The site on this bacterial VapC family toxin, from a type II toxin-antitoxin system, posed a mixed chemical problem. Nonpolar side chains lay beside an exposed strand and polar loops bearing charges of both signs, so a binder had to cover greasy surface without stranding the polar groups nearby. The binder was a nanobody, numbered here sequentially along its chain. Every structure and binding outcome was computed, and none was measured.

Target sequence: MRYLLDTHAFLWFITNDKRLSETAHRIIRDRNNEIFFSAASAWEISIKTALGRLSIEGDLEPFLVGQLVENGFLSLPVTVPHAARVFTLPDIHKDPFDRILVSQAGTENMPLITRDPMVRQYDIEAVW

Starting nanobody sequence: EVQLVESGGGLVQAGGSLRLSCVASGILTRLLSMAWYRQPPGNERDWVATIFRGLRDYADSVKGRFTVSRDNAKNTLYLQMNSLEPEDTATYYCWDNDAFIWGQGTLVTVSS

Modelled complex:
Amino acid sequence: MRYLLDTHAFLWFITNDKRLSETAHRIIRDRNNEIFFSAASAWEISIKTALGRLSIEGDLEPFLVGQLVENGFLSLPVTVPHAARVFTLPDIHKDPFDRILVSQAGTENMPLITRDPMVRQYDIEAVW
Amino acid sequence: EVQLVESGGGLVQAGGSLRLSCVASGILTRLLSMAWYRQPPGNERDWVATIFRGLRDYADSVKGRFTVSRDNAKNTLYLQMNSLEPEDTATYYCWDNDAFIWGQGTLVTVSS
Repeated sequence: MRYLLDTHAFLWFITNDKRLSETAHRIIRDRNNEIFFSAASAWEISIKTALGRLSIEGDLEPFLVGQLVENGFLSLPVTVPHAARVFTLPDIHKDPFDRILVSQAGTENMPLITRDPMVRQYDIEAVW
Repeated sequence: EVQLVESGGGLVQAGGSLRLSCVASGILTRLLSMAWYRQPPGNERDWVATIFRGLRDYADSVKGRFTVSRDNAKNTLYLQMNSLEPEDTATYYCWDNDAFIWGQGTLVTVSS
């Protein structure tokens, strides 16, 4: 089955952080699943790094690409349909990164791996 | 067996600084993914910062004021805390994400 990571789920998985739920951890590690990492999450991480909220030793791009390879994650680009369909979402989140991930999950028919309970207010599947 | 021992806590005035240390000992002390948590009085433990290889991640409440670092030669994790506020008063714990163990904790009290 195909799943889309939110940005926190990605960061918590690669760091083996205890805040990642047991359910999310099992889903991500199951070799029968395809786990997607959005270009929008990479962009969000880039912004957080530039603002000093996240720090990376060395260059960010090699770090992220290395983590995708190491963990067998697939890249999900942001397409025009993904971006444009954000317009159709109800005004639940204000954060454009949360909104684009929801749009991608809905467009691609992928459950979103997220701890955020507000995601359940959209017409998409969320898992945690 | 891995053990974590925190030190460096104490009483400090608002605006002050403290540096916490967490010394890891044991056969499997690799310090790959380590974190700081804090437990304010009467509350649950809250995540503060994580260090994983070259990645350092911070809670919004401490970003720009706290810096996590490590010295692999000494098996020591550090938390540099600057511009301390009374809301930073808590017992601070280090956590090893790989060994699933806590340290004993070190108390930080920030007076106004």

In the starting model, the binder's CDR2 ran along target residues 54 to 57, while CDR1, CDR3 and part of the framework met the region from Thr15 to Arg19. Each step edited the binder and was compared with the best design so far, called the parent sequence.

## Step 1

Phenylalanine was put in place of Arg56, asparagine in place of Tyr58 (both CDR2) and phenylalanine in place of Asn97 (CDR3). Arg56 had formed a backbone hydrogen bond with target Ser55, Tyr58 had grazed target Arg53, and Asn97 had hydrogen-bonded to target Asn16. The variant was predicted to bind far less tightly than the parent sequence and could not be placed reliably. Aromatic rings may have suited these polar contacts poorly, though no edit was isolated.

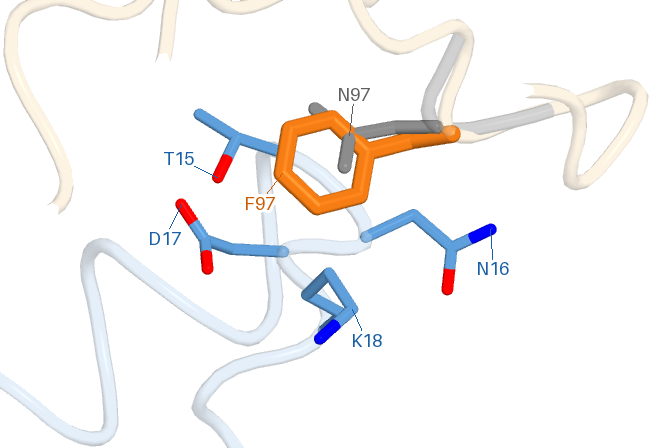
Phenylalanine in place of Asn97, overlaid on the parent's pose near target Thr15 to Lys18, with the old side chain gray, the new one orange and target residues blue. Here and below, any dashes link polar atoms that lie close in one sampled model; some don't hold up in repeat predictions, and the text doesn't count them.

## Step 2

Glycine was put in place of Thr29, a CDR1 residue with no lasting target contact. Predicted binding resembled that of the parent sequence, which was retained. Glycine also stayed clear of the target, suggesting that this side chain mattered little.

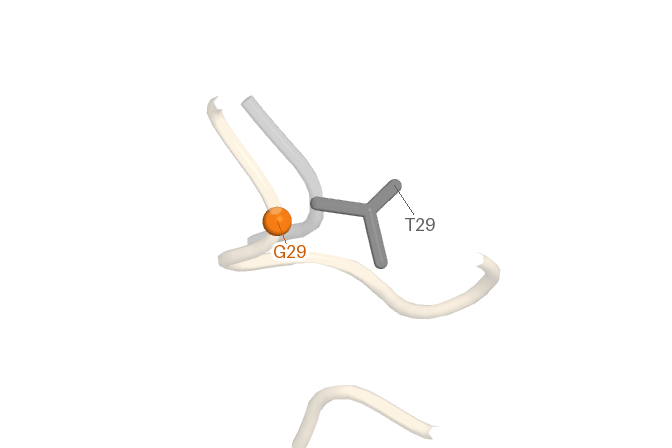
Glycine in place of Thr29, with no target residue near enough to draw.

## Step 3

Glutamine was put in place of Asn97, which had rested against target Asn16 and bonded to it through the backbone. For this edit, predicted binding was lower, and the pose became uncertain. Because glutamine keeps the amide but adds a methylene, the position probably demanded a particular length as well as polarity.

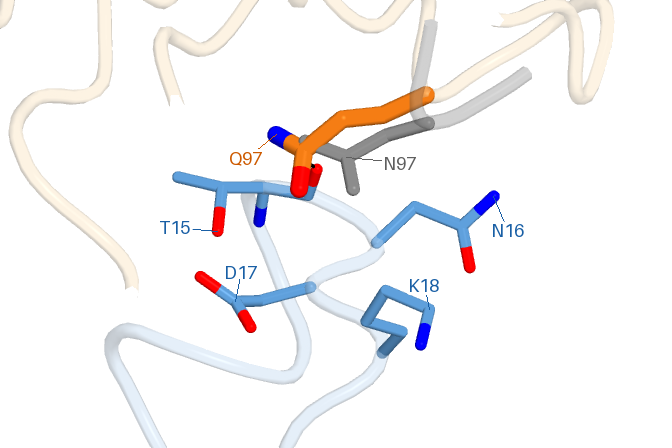
Glutamine in place of Asn97, near target Thr15 to Lys18.

## Step 4

This variant had tyrosine in place of Ser33 (CDR1), glutamine in place of Leu55 and lysine in place of Arg56 (both CDR2). Ser33 had hydrogen-bonded to the target's Thr15 backbone, Leu55 had nestled among its Leu54, Ile56 and Phe63, and Arg56 had paired with its Ser55. The variant was predicted to bind far less tightly, with no dependable pose. Crowding near Thr15 or a polar amide in the nonpolar patch could have been responsible.

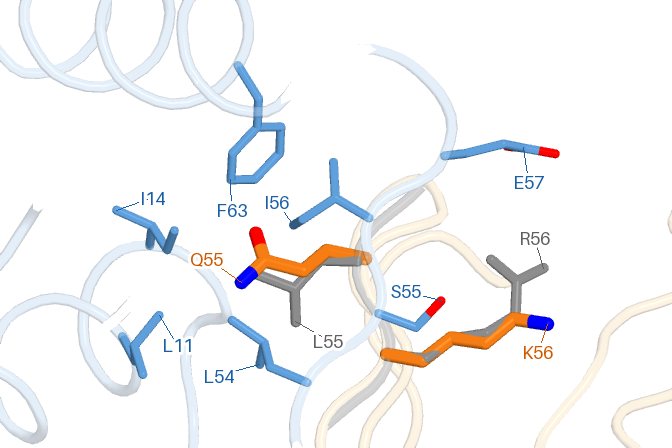
Glutamine in place of Leu55 and lysine in place of Arg56, overlaid on the parent's pose near target Leu54 to Glu57 and Phe63.

## Step 5

Leucine was put in place of Arg56, which had lain against target Ser55, and tyrosine in place of Asn97, the partner of target Asn16. Modelled binding trailed that of the parent sequence by a wide margin, and the complex was poorly defined. A ring at 97 may have been too bulky, although the loss of arginine could also have contributed.

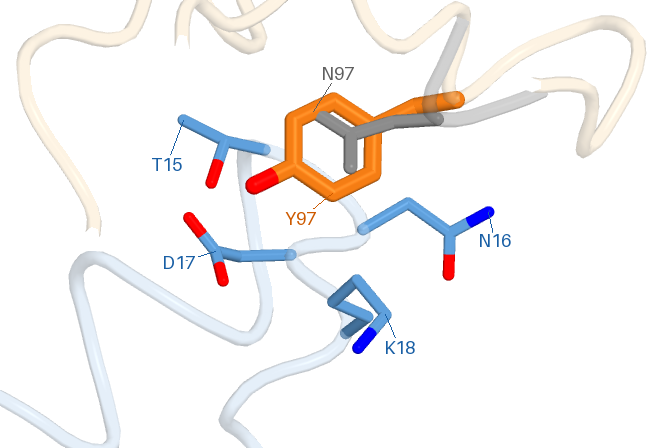
Tyrosine in place of Asn97, overlaid on the parent's pose near target Thr15 to Lys18.

## Step 6

Isoleucine was put in place of Leu32 (CDR1), valine in place of Gly54 (CDR2) and arginine in place of Ala99 (CDR3). Only Gly54 had held a steady contact, a backbone hydrogen bond with target Glu57. For these edits, predicted binding was much higher, and the variant became the parent sequence.

Val54 kept that bond and added side-chain contact with target Ile56, Glu57 and Phe63, while binder Arg56 also came to rest against Glu57. Ile32 and Arg99 stayed off the target. Valine favors extended backbones and could cover nonpolar surface that glycine left open, making it the likeliest contributor, though it was not tested alone.

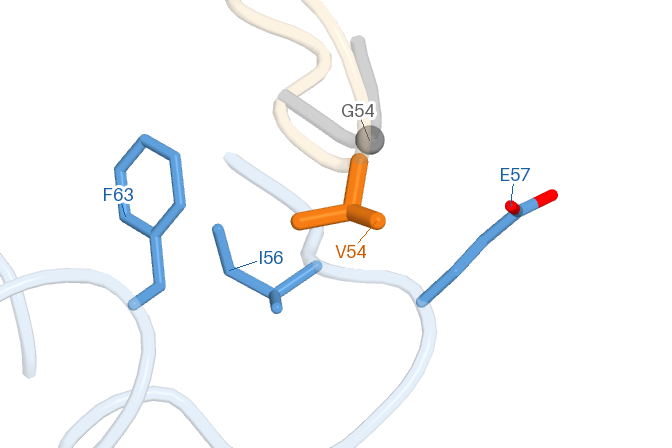
Valine in place of Gly54, beside target Ile56, Glu57 and Phe63.

## Step 7

This variant had glycine in place of Val54, threonine in place of Arg56 and serine in place of Asn97. Val54 had covered target Ile56 and Phe63, Arg56 had formed a salt bridge with target Glu57, and Asn97 had bonded to target Thr15 and Asn16. The variant was predicted to bind far less tightly and had no trustworthy pose. Shortening all three side chains probably removed support from both ends of the interface.

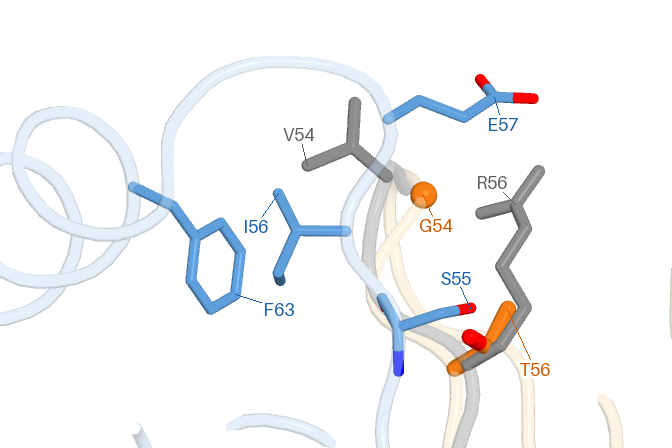
Glycine in place of Val54 and threonine in place of Arg56, overlaid on the parent's pose near target Ser55 to Glu57 and Phe63.

## Step 8

Asparagine was put in place of Leu28, a CDR1 residue away from the interface, and glycine in place of Val54, which had touched target Ile56, Glu57 and Phe63. Predicted binding fell far behind that of the parent sequence. Gly54 kept only the backbone bond to Glu57, and Asn28 made no steady contact. New contacts of binder Ser33 with target Thr15 and binder Asp98 with target Asn16 did not compensate. This supported a role for the valine side chain, although Asn28 may have shared in the loss.

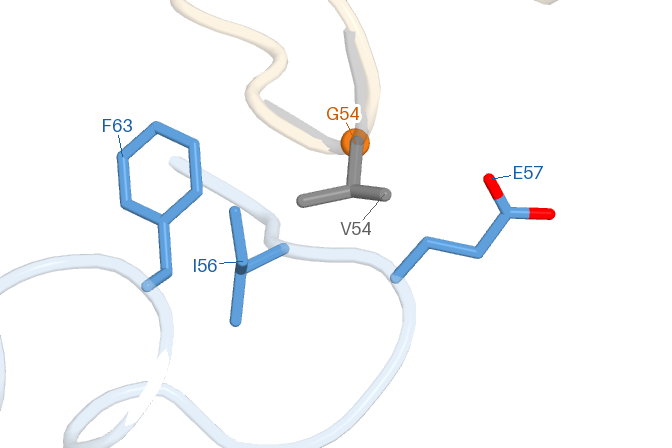
Glycine in place of Val54, beside target Ile56, Glu57 and Phe63.

## Step 9

Isoleucine was put in place of Val54, alanine in place of Arg56 and tyrosine in place of Phe100 (CDR3). Val54 had lain against target Ile56, Glu57 and Phe63, Arg56 had bridged to Glu57, and Phe100 had brushed target Asn16. For these edits, computed binding was lower. Ile54 and Tyr100 reproduced the earlier contacts, whereas Ala56 kept only the backbone bond to target Ser55. The missing salt bridge was thus the most plausible cause.

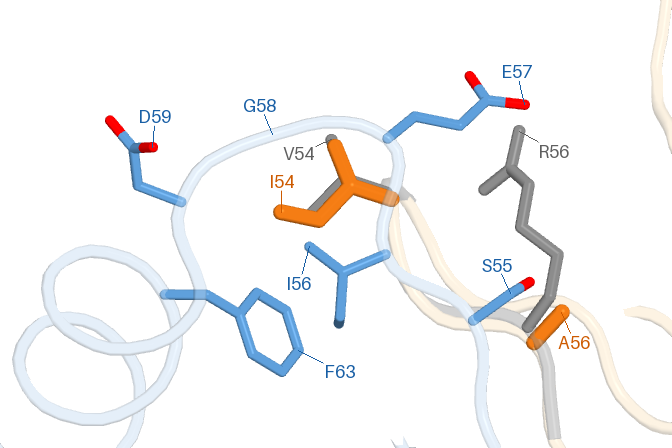
Isoleucine in place of Val54 and alanine in place of Arg56, near target Ser55 to Asp59 and Phe63.

## Step 10

Serine was put in place of Leu28 and glycine in place of Thr29, neither of which had steadily touched the target. The variant was predicted to bind more tightly and became the parent sequence. The new residues also stayed off the target, so contacts did not explain the gain. Gly29 alone had been neutral in an earlier parent, hinting at Ser28 or the combination.

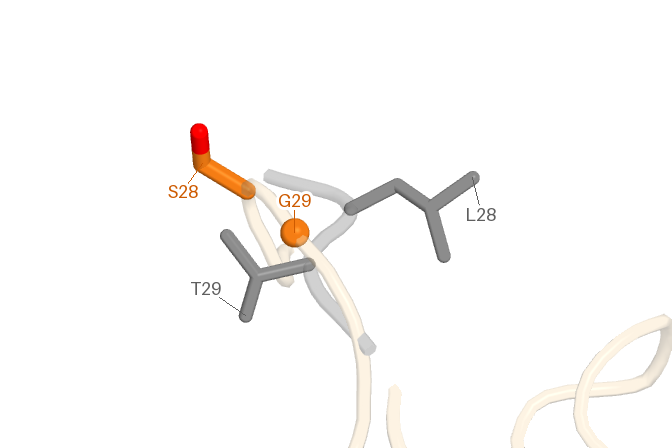
Serine in place of Leu28 and glycine in place of Thr29, with no target residue within drawing range.

## Step 11

This variant had arginine in place of Ser33, asparagine in place of Asp57 and histidine in place of Tyr58. Ser33 had bonded to the target's Thr15 backbone. In CDR2, Asp57 had touched target Leu54 and formed a salt bridge with target Arg53, to which Tyr58 had hydrogen-bonded through its backbone. Modelled binding lagged far behind that of the parent sequence, and no reliable pose emerged. Bulk at 33 and the lost negative charge were both possible causes.

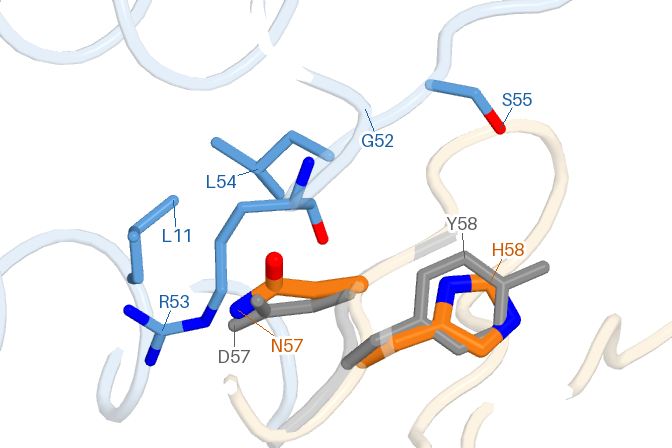
Asparagine in place of Asp57 and histidine in place of Tyr58, overlaid on the parent's pose near target Gly52 to Ser55.

## Step 12

Aspartate was put in place of Tyr58, which had leaned on target Arg53 and bonded to it through the backbone, and histidine in place of Asp98 (CDR3), which had skimmed target Asn16. For these edits, predicted binding was much lower. Despite its complementary charge, Asp58 scarcely reached Arg53. Binder Asp60 also lost its packing against that arginine, although binder Lys63 gained a bond to its backbone and His98 settled against Asn16. The tyrosine may have helped hold this edge of the interface in position.

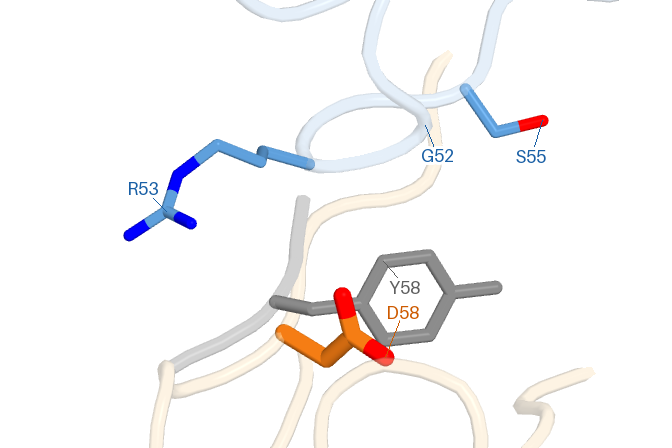
Aspartate in place of Tyr58, near target Gly52, Arg53 and Ser55.

## Step 13

Tyrosine was put in place of the binder's own Arg53 (CDR2), which had formed a salt bridge with target Glu70, and alanine in place of Asp98, which had lightly touched target Asn16. The variant was predicted to bind far less tightly, and its placement was uncertain. Tyrosine could not supply a countercharge for Glu70, a likely but unisolated cause.

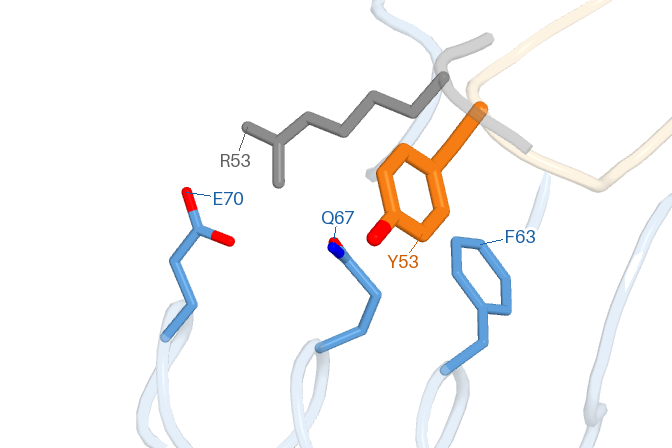
Tyrosine in place of binder Arg53, near target Phe63, Gln67 and Glu70.

## Step 14

This variant had alanine in place of Arg56, serine in place of Asn97 and asparagine in place of Phe100. Arg56 had engaged target Ser55 and Glu57, Asn97 had bonded to target Thr15 and Asn16, and Phe100 had grazed Asn16. Predicted binding fell well short of the parent sequence's, a large loss that left the pose unresolved. Alanine could not bridge to Glu57, and serine may have been too short to stand in for asparagine.

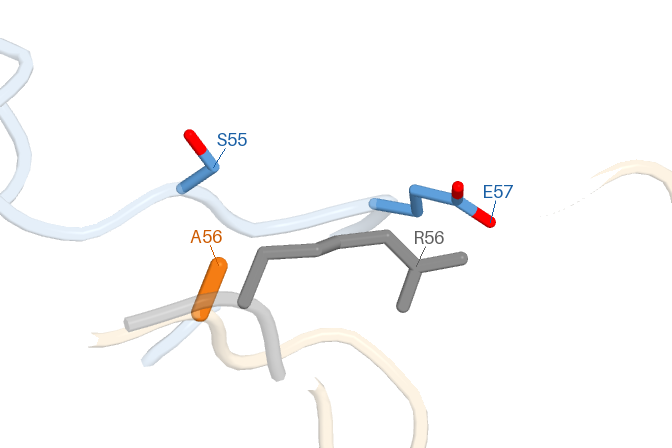
Alanine in place of Arg56, beside target Ser55 and Glu57.

## Step 15

Lysine was put in place of Phe100, which had made only glancing contact with target Asn16. For this edit, predicted binding was higher, and the variant became the parent sequence. Lys100 made no lasting target contact, so the interface offered no direct explanation. A charged side chain may simply have suited this peripheral position better than an aromatic ring.

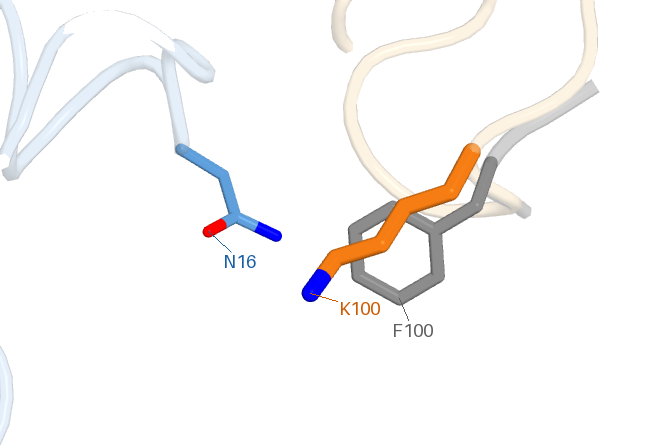
Lysine in place of Phe100, with target Asn16.

## Step 16

Glutamine was put in place of Thr50 (CDR2), lysine in place of Val54 and glutamine in place of Asn97. Thr50 had touched target Thr15, Val54 target Glu57 and Phe63, and Asn97 target Thr15 and Asn16. The variant was predicted to bind far less tightly. Gln50 added a hydrogen bond to Thr15, but Lys54 lost Phe63, Gln97 lost Asn16, and binder Tyr58 lost its backbone bond to target Arg53. These losses apparently outweighed the new bond, and lysine formed no salt bridge with the neighboring Glu57.

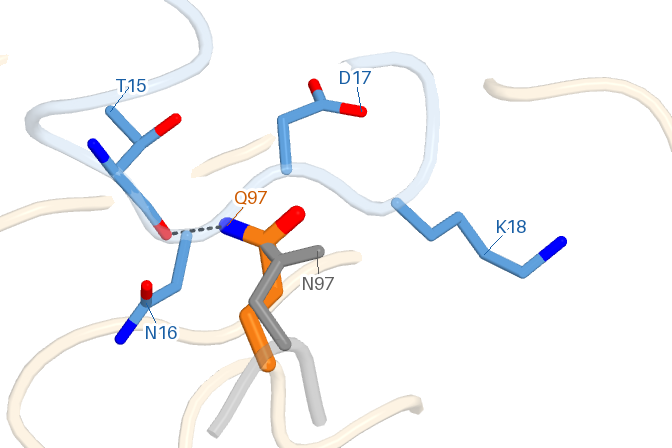
Glutamine in place of Asn97, near target Thr15 to Lys18.

## Step 17

Aspartate was put in place of Ser33, which had bonded to the target's Thr15 backbone, and histidine in place of Leu55, which had sat among target Leu54, Ile56 and Phe63. Computed binding greatly trailed that of the parent sequence, with no well-defined complex. Aspartate normally cannot donate a hydrogen bond as serine can, and histidine brought polarity into a nonpolar patch, so either could have been responsible.

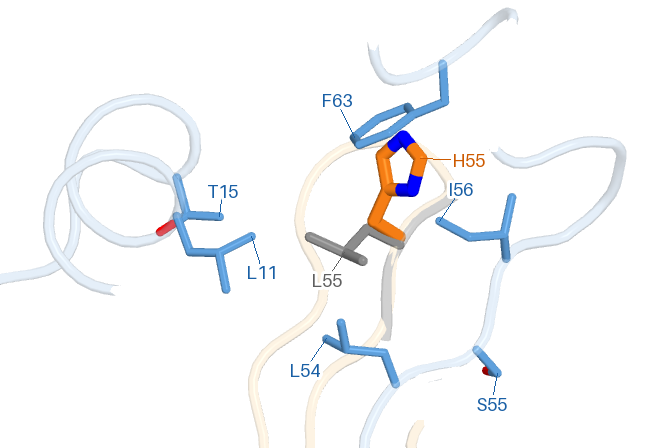
Histidine in place of Leu55, overlaid on the parent's pose near target Leu11, Leu54, Ile56 and Phe63.

## Step 18

Glutamate was put in place of Asn97, which had bonded to the target's Thr15 backbone and rested against its Asn16. For this edit, predicted binding was much lower, and the pose was unreliable. Glutamate shares glutamine's extra length but also lacks the amide donor, and probably set a negative charge near a backbone carbonyl.

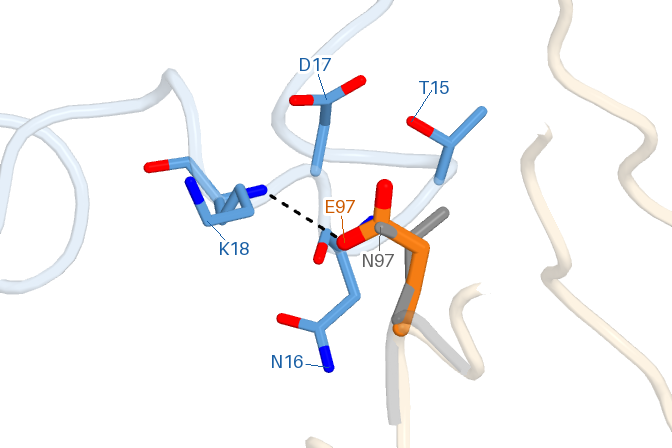
Glutamate in place of Asn97, near target Thr15 to Lys18.

## Step 19

Arginine was put in place of Ser33, the partner of target Thr15, and tyrosine in place of Asp57, which had touched target Leu54. The variant was predicted to bind far less tightly and could not be positioned with confidence. Both larger side chains may have crowded the interface, but their effects were not separated.

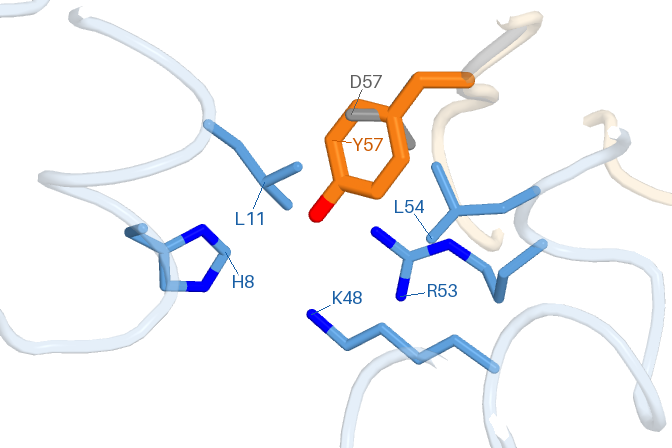
Tyrosine in place of Asp57, overlaid on the parent's pose near target Lys48, Arg53 and Leu54.

## Final design and preferences of the site

The best design came from step 15 and carried Ser28, Gly29, Ile32, Val54, Arg99 and Lys100. It was predicted to bind far more tightly than the starting nanobody, with a confidently modelled interface.

Final nanobody sequence: EVQLVESGGGLVQAGGSLRLSCVASGISGRLISMAWYRQPPGNERDWVATIFRVLRDYADSVKGRFTVSRDNAKNTLYLQMNSLEPEDTATYYCWDNDRKIWGQGTLVTVSS

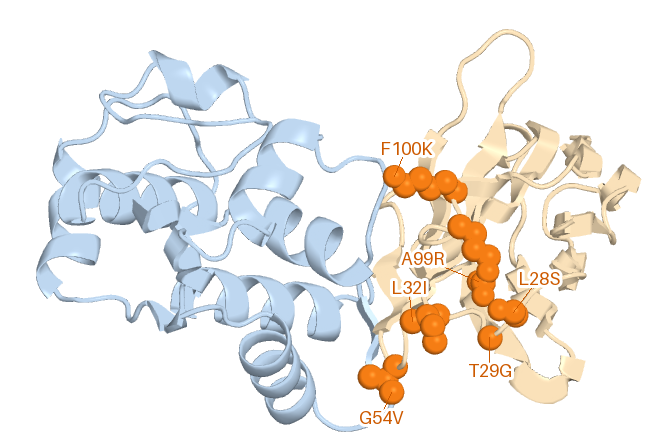
The whole final complex, with the target pale blue, the binder pale orange and side chains that differ from the start as orange spheres.

The predictions favored a CDR2 that paired backbones with the target's strand region and covered the nonpolar patch around target Phe63 with binder Phe52, Val54 and Leu55. Position 54 appeared to suit a branched nonpolar side chain. Around this core, they favored binder Arg53 opposite target Glu70, binder Arg56 opposite target Glu57, and binder Tyr58 and Asp60 beside target Arg53. Most of these preferences rested on combined edits, and Phe52 and Asp60 were never varied, nor were binder Tyr37, Trp47, Trp95 and Trp102, which lay against target Lys18 or Arg19.

Near target Thr15 and Asn16, the models favored compact, neutral hydrogen-bonding residues: Ser33 and, with the most direct evidence, Asn97. Off the interface, they favored lysine over phenylalanine at 100. They argued against glycine or lysine at 54, polar groups at 55, bulk or charge at 33, removing either CDR2 arginine, and every replacement tried for Asn97.